# A nanobody against a cold-shock domain protein

The target, a cold-shock domain (CSD) protein: MAERESGVVKWFSDEKGYGFITQNSGGPDLFVTFRAIEGSGFKSLKDGQAVSYEIAQGPKGPQAEHVRVET

The starting nanobody, a 124-residue VHH: QVQLVESGGSLVQPGGSLRLSCAASGRTSGIVLMGWFRQAPGKEREFVAAIESDDGTTNYADSAKGRFTLSRDNTKNTVYLQMNSLKPDDTAVYYCAAGVDEYEDGYKYGGIYWGQGTQVTVSS

Modelled complex:
């Protein structure tokens, strides 16, 4: 199983459908798109939300996938 | 690269019905979902309904369930929002949205494209 990491939403633009996550580990910020958020439809995140995710490598650097909001 | 044109907004009495249309053009093969949002004066834009392009799965906001139906015309990349039992609280500018997968070096980027909006007014 892929190892999940945790972080906090740095910012997410509902209008653009993407944003960035600050990792709890202290690693680089991760790009996140609405498609990467678990669920269906036009998913979004709120600044400051706690999230878990898997790290993947994207064409513009590391990105988050299978992003889940943690309560 | 994707253009969205809404139509069908009008003035209607409470209890009435209205059908909105949104036609997508341009690079439509990348569209993975389409849907509707609305924004009433002094309020934030809110989700109304969406339909997934591949399997047609629909999702509705609680405020729309049971009154609004989202459908599509597969031949023209057009979605329709049938709005029944309209209430004054449904008054808003309705925006069509398309979620697009963009590929760059084999990785997906998501983006959202928006129409310019169509006004729906529910008033006696």
């Amino acid at each position: 199983m892929a190892e999940r990491e945790s972080g906090v939403v740095k910012w997410f633009s509902d209008e653009k459908g993407y944003g960035f996550i600050t990792q709890n580990s202290g690693g680089p910020d991760l790009f996140v798109t609405f498609r990467a958020i678990e669920g269906s439809g036009f998913k979004s995140l709120k600044d400051g939300q706690a999230v878990s995710y898997e790290i993947a490598q994207g064409p513009k650097g590391p990105q988050a996938e299978h992003v889940r909001v943690e309560t | 690269q994707v253009q969205l044109v809404e139509s069908g907004g009008s003035l209607v009495q409470p209890g009435g019905s209205l059908r909105l249309s949104c036609a997508a053009s341009g690079r439509t093969s990348g569209i993975v979902l389409m849907g509707w949002f609305r924004q009433a004066p002094g309020k934030e834009r809110e989700f109304v309904a969406a339909i997934e392009s591949d399997d047609g799965t629909t999702n509705y906001a609680d405020s729309a369930k049971g009154r609004f139906t989202l459908s599509r015309d597969n031949t023209k990349n057009t979605v329709y929002l049938q709005m029944n039992s309209l209430k004054p609280d449904d008054t808003a500018v309705y925006y069509c949205a398309a979620g697009v997968d963009e590929y760059e070096d084999g990785y997906k980027y998501g983006g959202i494209y928006w129409g310019q909006g169509t006004q729906v007014t529910v008033s006696s």

Residues are numbered sequentially along each chain, not by an antibody scheme. Nothing here was measured: the structures were predicted, and each effect on binding was a computational judgment of the modelled interface.

The site centred on two target aromatics, Phe34 in a helix and Phe42 in a loop. The binder surrounded Phe42 with Leu33, Phe37, Ala50, Ala97 and Ile112, while its Glu52 and Asp101 formed salt bridges with target Arg35. Its CDR3 also reached the target loop around Pro59. Each design was built on the best one so far, the baseline.

## The helix and the Phe42 loop

The first edit, V100I, lengthened a CDR3 valine that only grazed target Phe34. The prediction: no change in binding. Isoleucine made the same marginal contact, so the added carbon apparently found little to pack against, and Val100 stayed.

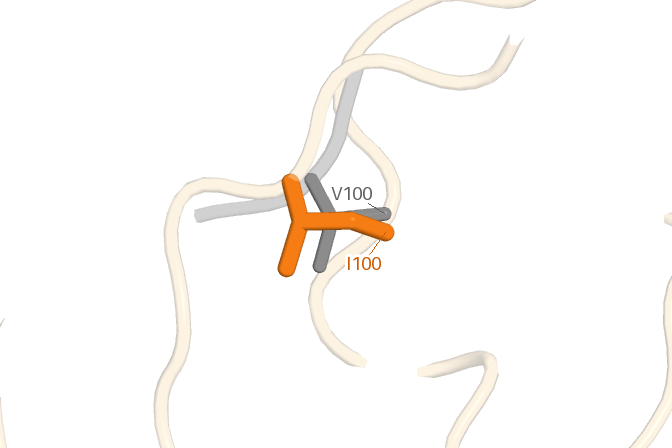
The V100I edit, with no target residue near enough to draw; close-ups show the old side chain in gray, the new in orange and target residues in blue. The close-ups each come from a single predicted structure, whose polar contacts are dashed; some don't hold up in repeat predictions, and the text doesn't count them.

The next design combined N59L in CDR2 with G110S in CDR3. Asn59 had hydrogen-bonded to target Ser40, and Gly110 had brushed target Tyr18, Thr33 and Phe34. This variant was expected to bind more strongly than the baseline, and both edits were kept. Leu59 packed against Ser40, while Ser110 lay against target Thr33, Phe34 and Arg35. Closer packing at either site could have helped, but the design did not separate them.

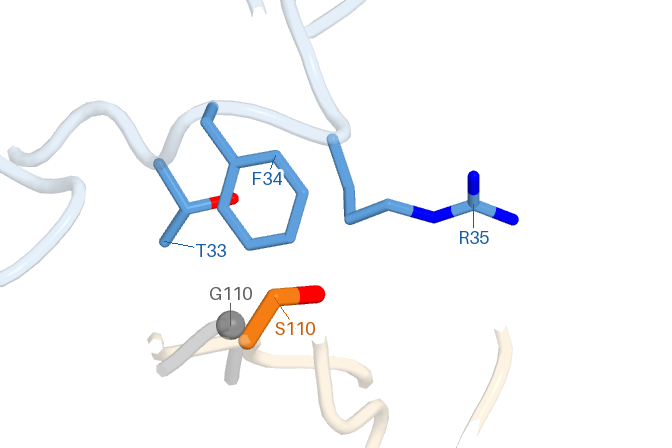
G110S beside target Thr33, Phe34 and Arg35.

L33Q replaced the CDR1 leucine resting on target Phe34, Gly41 and Phe42. Predicted binding was far worse than the baseline's, and Leu33 was retained. The variant could not be placed reliably on the target. A polar amide between two phenyl rings would probably give up its water without finding hydrogen-bond partners in return.

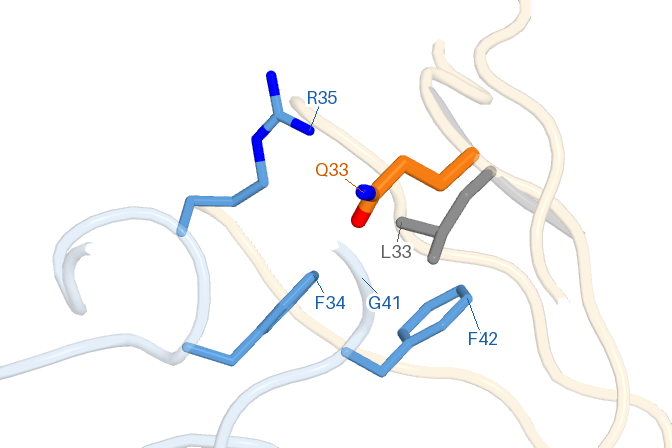
L33Q with target Phe34, Arg35, Gly41 and Phe42.

## CDR3 along the strands

Y107N shortened a CDR3 residue whose ring lay across target Gln57, Gly58 and Pro59. The computed result: a better binder, which became the baseline. Asn107 packed against target Phe31 and hydrogen-bonded to target Gln63. Elsewhere, binder Val32 met target Phe34, and binder Phe47 joined the cluster around target Phe42.

There were losses too. Binder Leu33 left Phe34, binder Glu104 left Pro59, and binder Asp101 traded its salt bridge to target Arg35 for simple packing. The smaller side chain may have let the nanobody settle differently, so the new hydrogen bond was perhaps only part of the benefit.

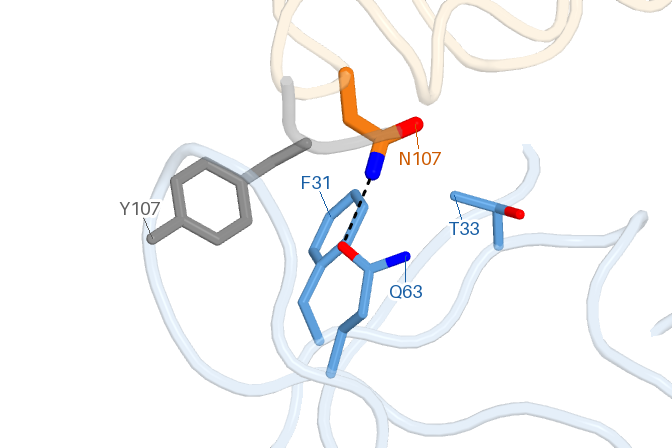
Y107N with target Phe31, Thr33 and Gln63, the old binder superimposed on the new pose.

## Around target Phe34

G111S added a side chain where the CDR3 glycine skimmed target Lys16, Gly17, Tyr18 and Phe34. The variant was predicted to bind more weakly than the baseline and was dropped. Serine made only glancing contact with Lys16 and Phe34. CDR3 gained contacts around target Pro59, but binder Val32, Phe47 and Asp101 lost their packing on target Phe34, Phe42 and Arg35, respectively. Glycine probably allowed a close approach or a backbone conformation that serine did not.

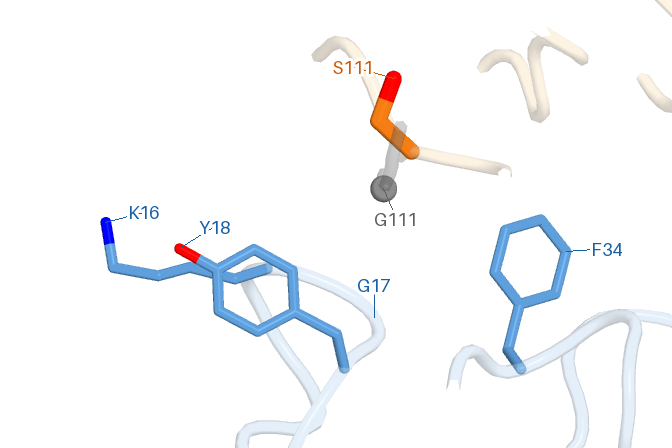
G111S against target Lys16, Gly17, Tyr18 and Phe34.

L33I was then paired with the reversion L59N. Leu33 had been touching target Gly41 and Phe42, and Leu59 target Ser40. Modelled binding after these edits was worse than the baseline's, so both leucines stayed. Ile33 kept the leucine's partners and added target Phe34, whereas Asn59 hardly reached Ser40 and did not recover its original hydrogen bond. Binder Phe47 also came off Phe42. Looser contact at position 59 was a plausible cause, though either edit could have contributed.

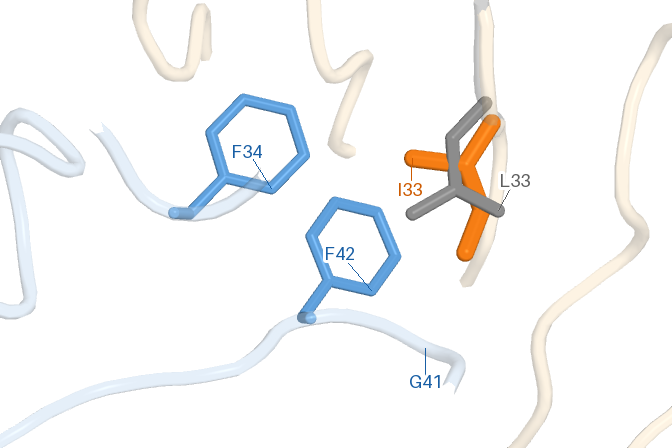
L33I with target Phe34, Gly41 and Phe42.

G111N put an amide in place of the glycine lying lightly against target Lys16, Gly17, Tyr18 and Phe34. The prediction: a worse binder, so Gly111 remained. Asn111 made no substantial contact. Despite some gains elsewhere, binder Val32, Phe47 and Asp101 lost the same packing as with serine. That repetition suggested that adding a side chain here disturbed the seating of the whole binder.

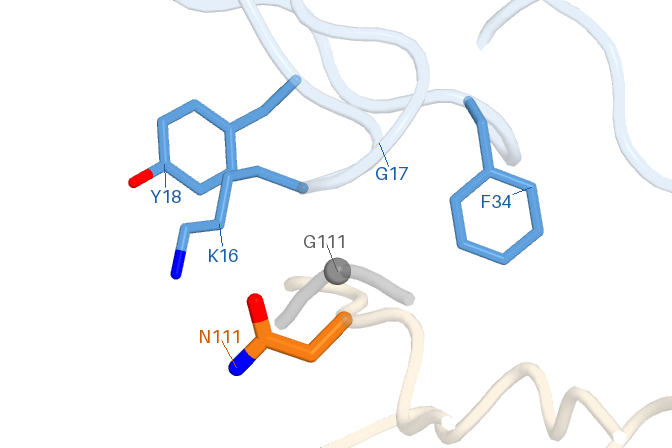
G111N near target Lys16, Gly17, Tyr18 and Phe34.

D101Y and G111M together replaced the CDR3 aspartate lying against target Arg35 and that same glycine. This variant was expected to bind far more weakly than the baseline, and neither edit was kept. Tyr101 still packed on Arg35, and Met111 merely brushed the target. Binder Ser110 gained a hydrogen bond to target Thr33, but binder Asn107 lost its bond to target Gln63, and binder Val32 and Phe47 again lost their aromatic partners. Methionine fitted the pattern at 111, though removing a negative charge beside an arginine may also have hurt.

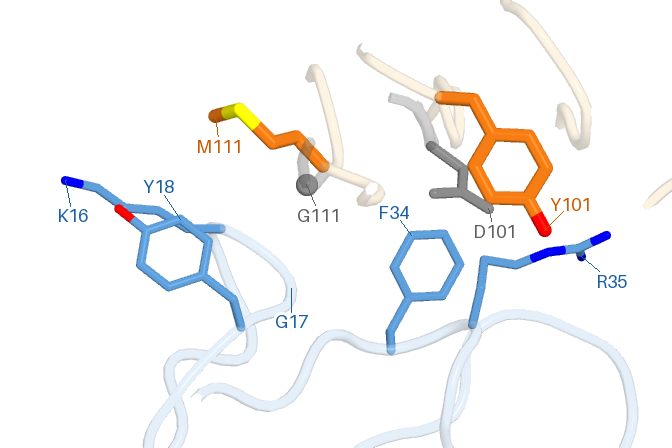
G111M and D101Y with target Lys16, Gly17, Tyr18, Phe34 and Arg35.

## CDR3 at the aromatic patch and the Pro59 loop

I112Y changed a CDR3 isoleucine that packed against target Lys16, Gly17, Phe34 and Phe42 and shared a main-chain hydrogen bond with Lys16. Predicted binding was better than the baseline's, and Tyr112 was carried forward. It preserved all those contacts and added a hydrogen bond to the backbone of target Lys43. Binder Leu33 regained Phe34, binder Glu52 bonded to the backbone of target Gly41, and binder Asp101 recovered its salt bridge with target Arg35. Tyrosine seemed to offer both a ring to cover the hydrophobic patch and a hydroxyl to reach the backbone beyond it.

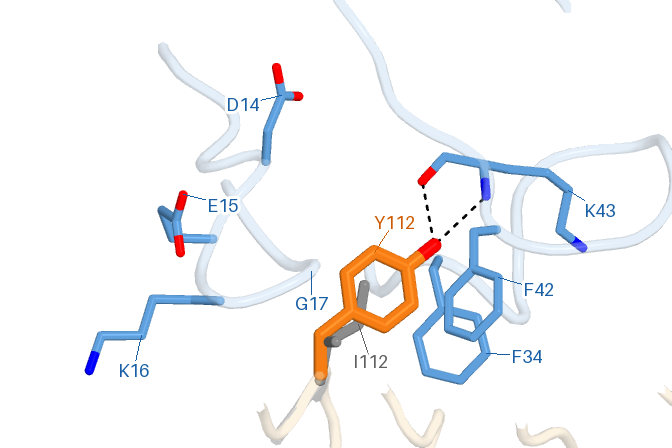
I112Y among target Lys16, Gly17, Phe34, Phe42 and Lys43.

Y103W enlarged a CDR3 tyrosine that hydrogen-bonded to the backbone of target Gln57 and rested on target Gly58, Pro59 and Gln63. The computed result: essentially no change in binding, so Tyr103 stayed. Tryptophan lacked the hydrogen bond but packed against target Gln57, Gly58, Gln63 and Glu65. Either the exchange was even or this part of the interface contributed little.

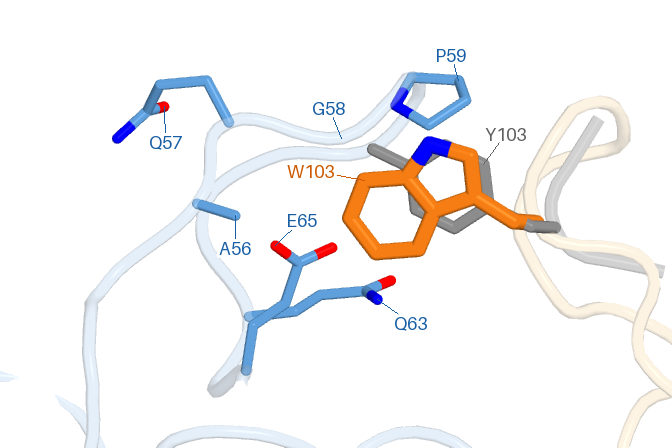
Y103W beside target Gln57, Gly58, Pro59, Gln63 and Glu65.

Y112G removed the side chain that covered target Phe34 and Phe42 and reached the target's Lys43 backbone. The variant was predicted to bind far more weakly than the baseline and was discarded. No dependable bound arrangement emerged. Glycine presumably left a hole in the middle of the interface and may have loosened CDR3 as well.

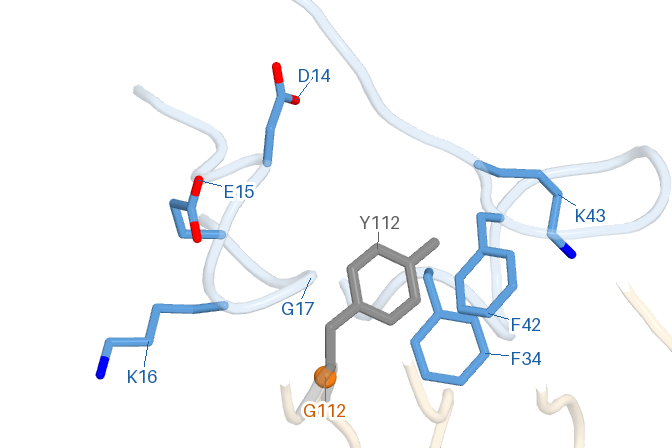
Y112G overlaid on the earlier design's pose, with target Lys16, Gly17, Phe34, Phe42 and Lys43.

Y112K put a flexible, charged chain in place of the same ring on the target's aromatic patch. Modelled binding was far worse than the baseline's, and Tyr112 stayed. Lys112 still touched target Phe34 and Phe42, and it formed a salt bridge with target Asp14 and a hydrogen bond to that residue's backbone. However, the bonds to target Lys16 and Lys43 disappeared, as did the packing of binder Val32, Leu33 and Phe47 on the two phenylalanines. A new ion pair apparently could not pay for a disrupted hydrophobic core.

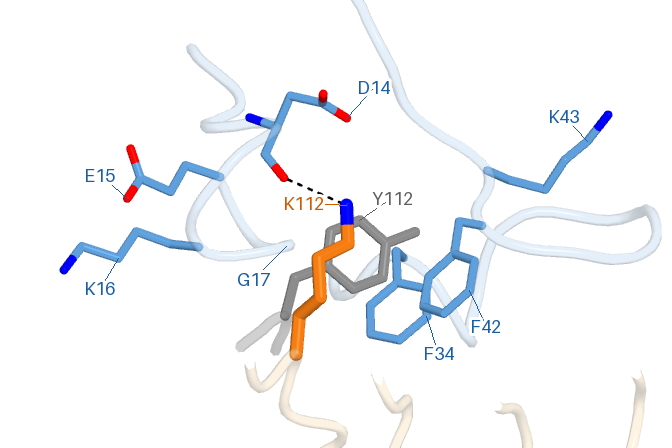
Y112K with target Asp14, Lys16, Phe34, Phe42 and Lys43.

## The core and its rim

L33I was next made alone, at the leucine touching target Phe34, Gly41 and Phe42. The prediction: about the same binding, and Leu33 was kept. Ile33 held Gly41 and Phe42 but lost Phe34, so a similarly sized aliphatic residue seemed sufficient. This pointed toward L59N as the liability in the earlier pair, although the baseline had changed in between.

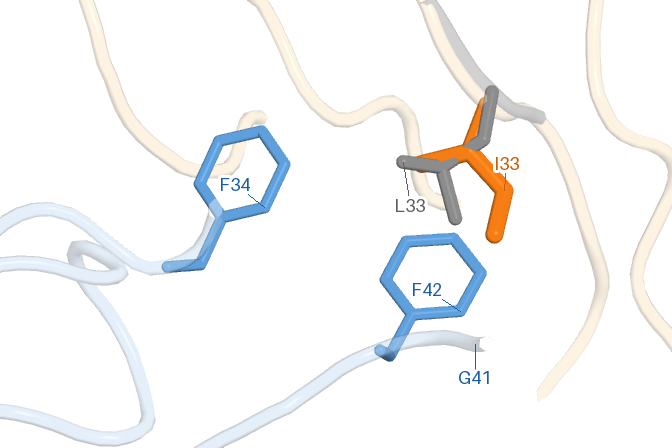
L33I next to target Phe34, Gly41 and Phe42.

A98I enlarged a CDR3 alanine at the very edge of target Phe42. The variant was expected to bind on par with the baseline and was not adopted. Isoleucine still only grazed the ring, while binder Leu33 lost contact with target Phe34. The extra bulk probably did not point toward the target.

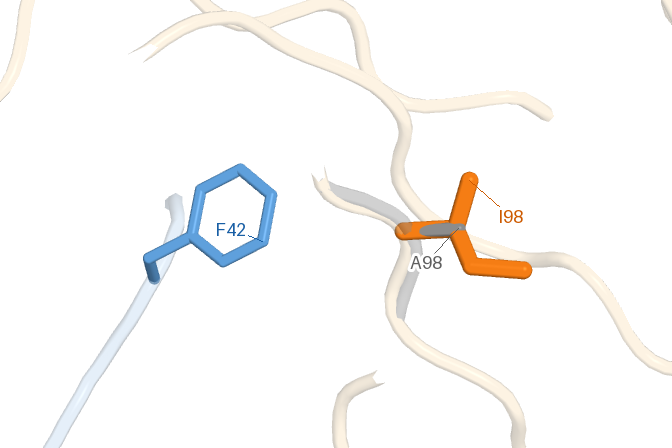
A98I near target Phe42.

Y112V substituted a small branched residue for the tyrosine spanning target Lys16, Gly17, Phe34, Phe42 and Lys43. Computed binding was far worse than the baseline's, so tyrosine remained. Valine kept the main-chain bond to Lys16 and the same packing partners, but the Lys43 bond was gone and binder Phe47 left Phe42. Although it touched the same residues, valine likely filled much less of the space between them.

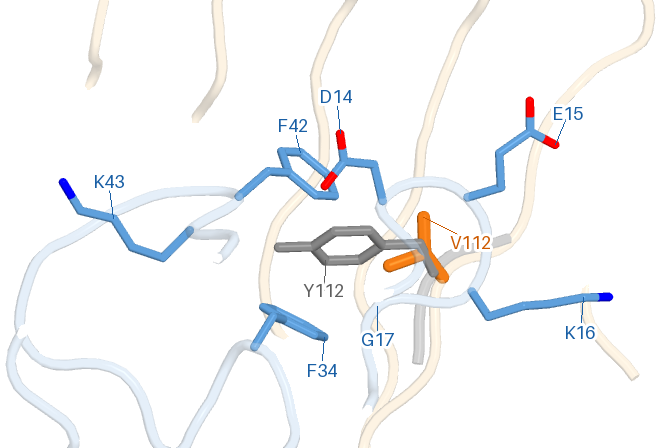
Y112V among target Lys16, Gly17, Phe34, Phe42 and Lys43.

Y103H placed a smaller ring where tyrosine had engaged target Gln57, Gly58, Pro59 and Gln63. The modelled result: no real change in binding, and Tyr103 stayed. Histidine retained only a faint contact with Pro59. Together with the tryptophan variant, this suggested that position 103 bore little of the load, however well connected it looked.

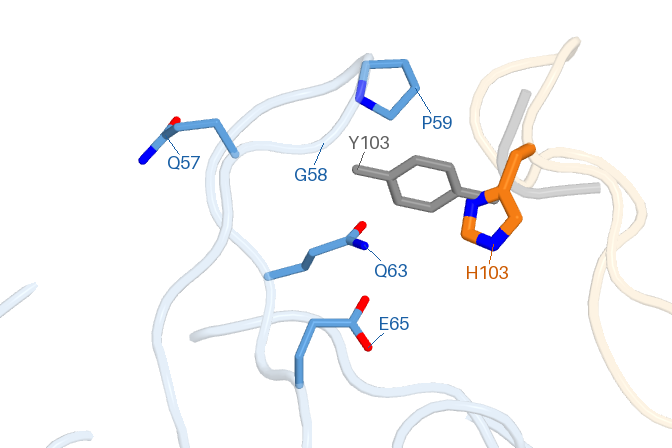
Y103H beside target Gln57, Gly58, Pro59, Gln63 and Glu65.

V32W and G111I enlarged the CDR1 valine packed against target Phe34 and Arg35 and the CDR3 glycine skimming target Lys16 through Tyr18 and Phe34. This variant was predicted to bind far more weakly than the baseline and was set aside. Its position on the target was too uncertain to read contacts from. Crowding around Phe34 seemed likely, but since side chains at 111 had already fared poorly, Trp32 could not be judged separately.

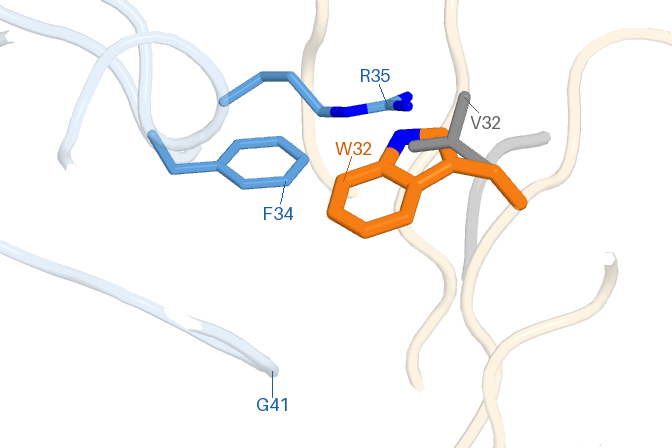
V32W with target Phe34, Arg35 and Gly41.

L33F and Y112F changed two residues that both touched target Phe34 and Phe42, the tyrosine also bonding to the backbone of target Lys43. Expected binding after these edits was far worse than the baseline's, and neither was kept. There was no trustworthy complex to inspect. Phe33 may have overfilled the core, and Phe112 lacked the hydroxyl to reach Lys43, but their shares of the loss were unresolved.

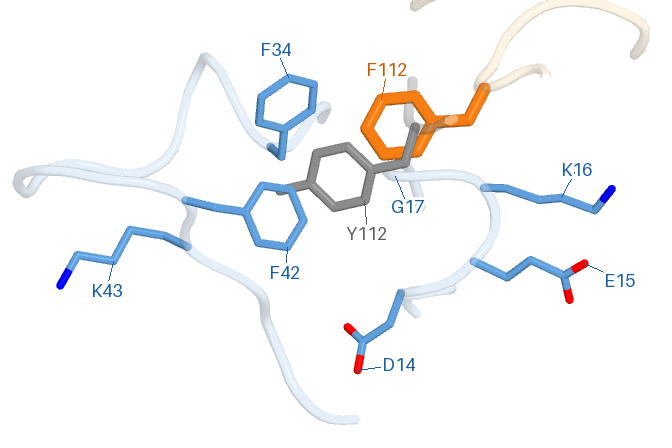
Y112F with target Lys16, Gly17, Phe34, Phe42 and Lys43.

## The interface as a whole

The best design overall carried N59L, Y107N, G110S and I112Y: QVQLVESGGSLVQPGGSLRLSCAASGRTSGIVLMGWFRQAPGKEREFVAAIESDDGTTLYADSAKGRFTLSRDNTKNTVYLQMNSLKPDDTAVYYCAAGVDEYEDGNKYSGYYWGQGTQVTVSS

It was predicted to bind far better than the starting nanobody, and its interface was modelled with confidence.

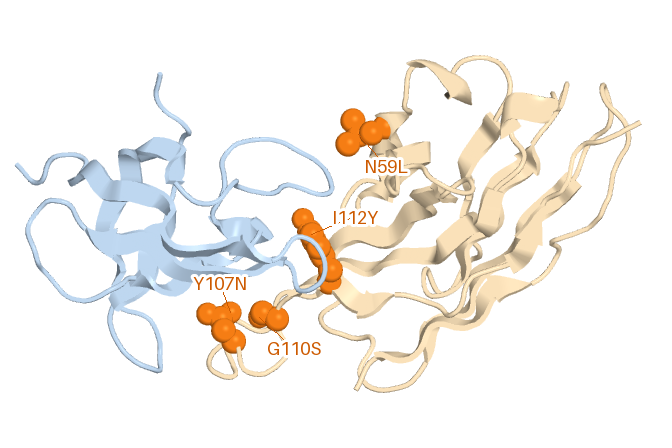
The final complex, with the target in pale blue, the binder in pale orange and the side chains that differ from the start as orange spheres.

The predictions favored a snug hydrophobic enclosure of target Phe34 and Phe42. On the binder, that meant tyrosine at 112, packing on both rings and bonding to the target backbone, and a medium aliphatic residue, leucine or isoleucine, at 33. Binder Val32, Phe37, Phe47, Ala50 and Ala97 completed the enclosure.

Around that core, they favored the compact, polar Asn107 facing target Phe31 and Gln63, and Leu59 with Ser110 as a pair, although Ser110 was not among the final close contacts. Binder Asp101 paired with target Arg35, and binder Glu52 and Trp114 bonded to the target backbone, but none was tested alone. Binder positions 98, 100 and 103 accepted the edits tried without benefit.

The things to avoid, by these predictions, were a side chain at binder position 111, a polar residue such as glutamine at 33, and a small or positively charged residue at 112, even one that gained a salt bridge.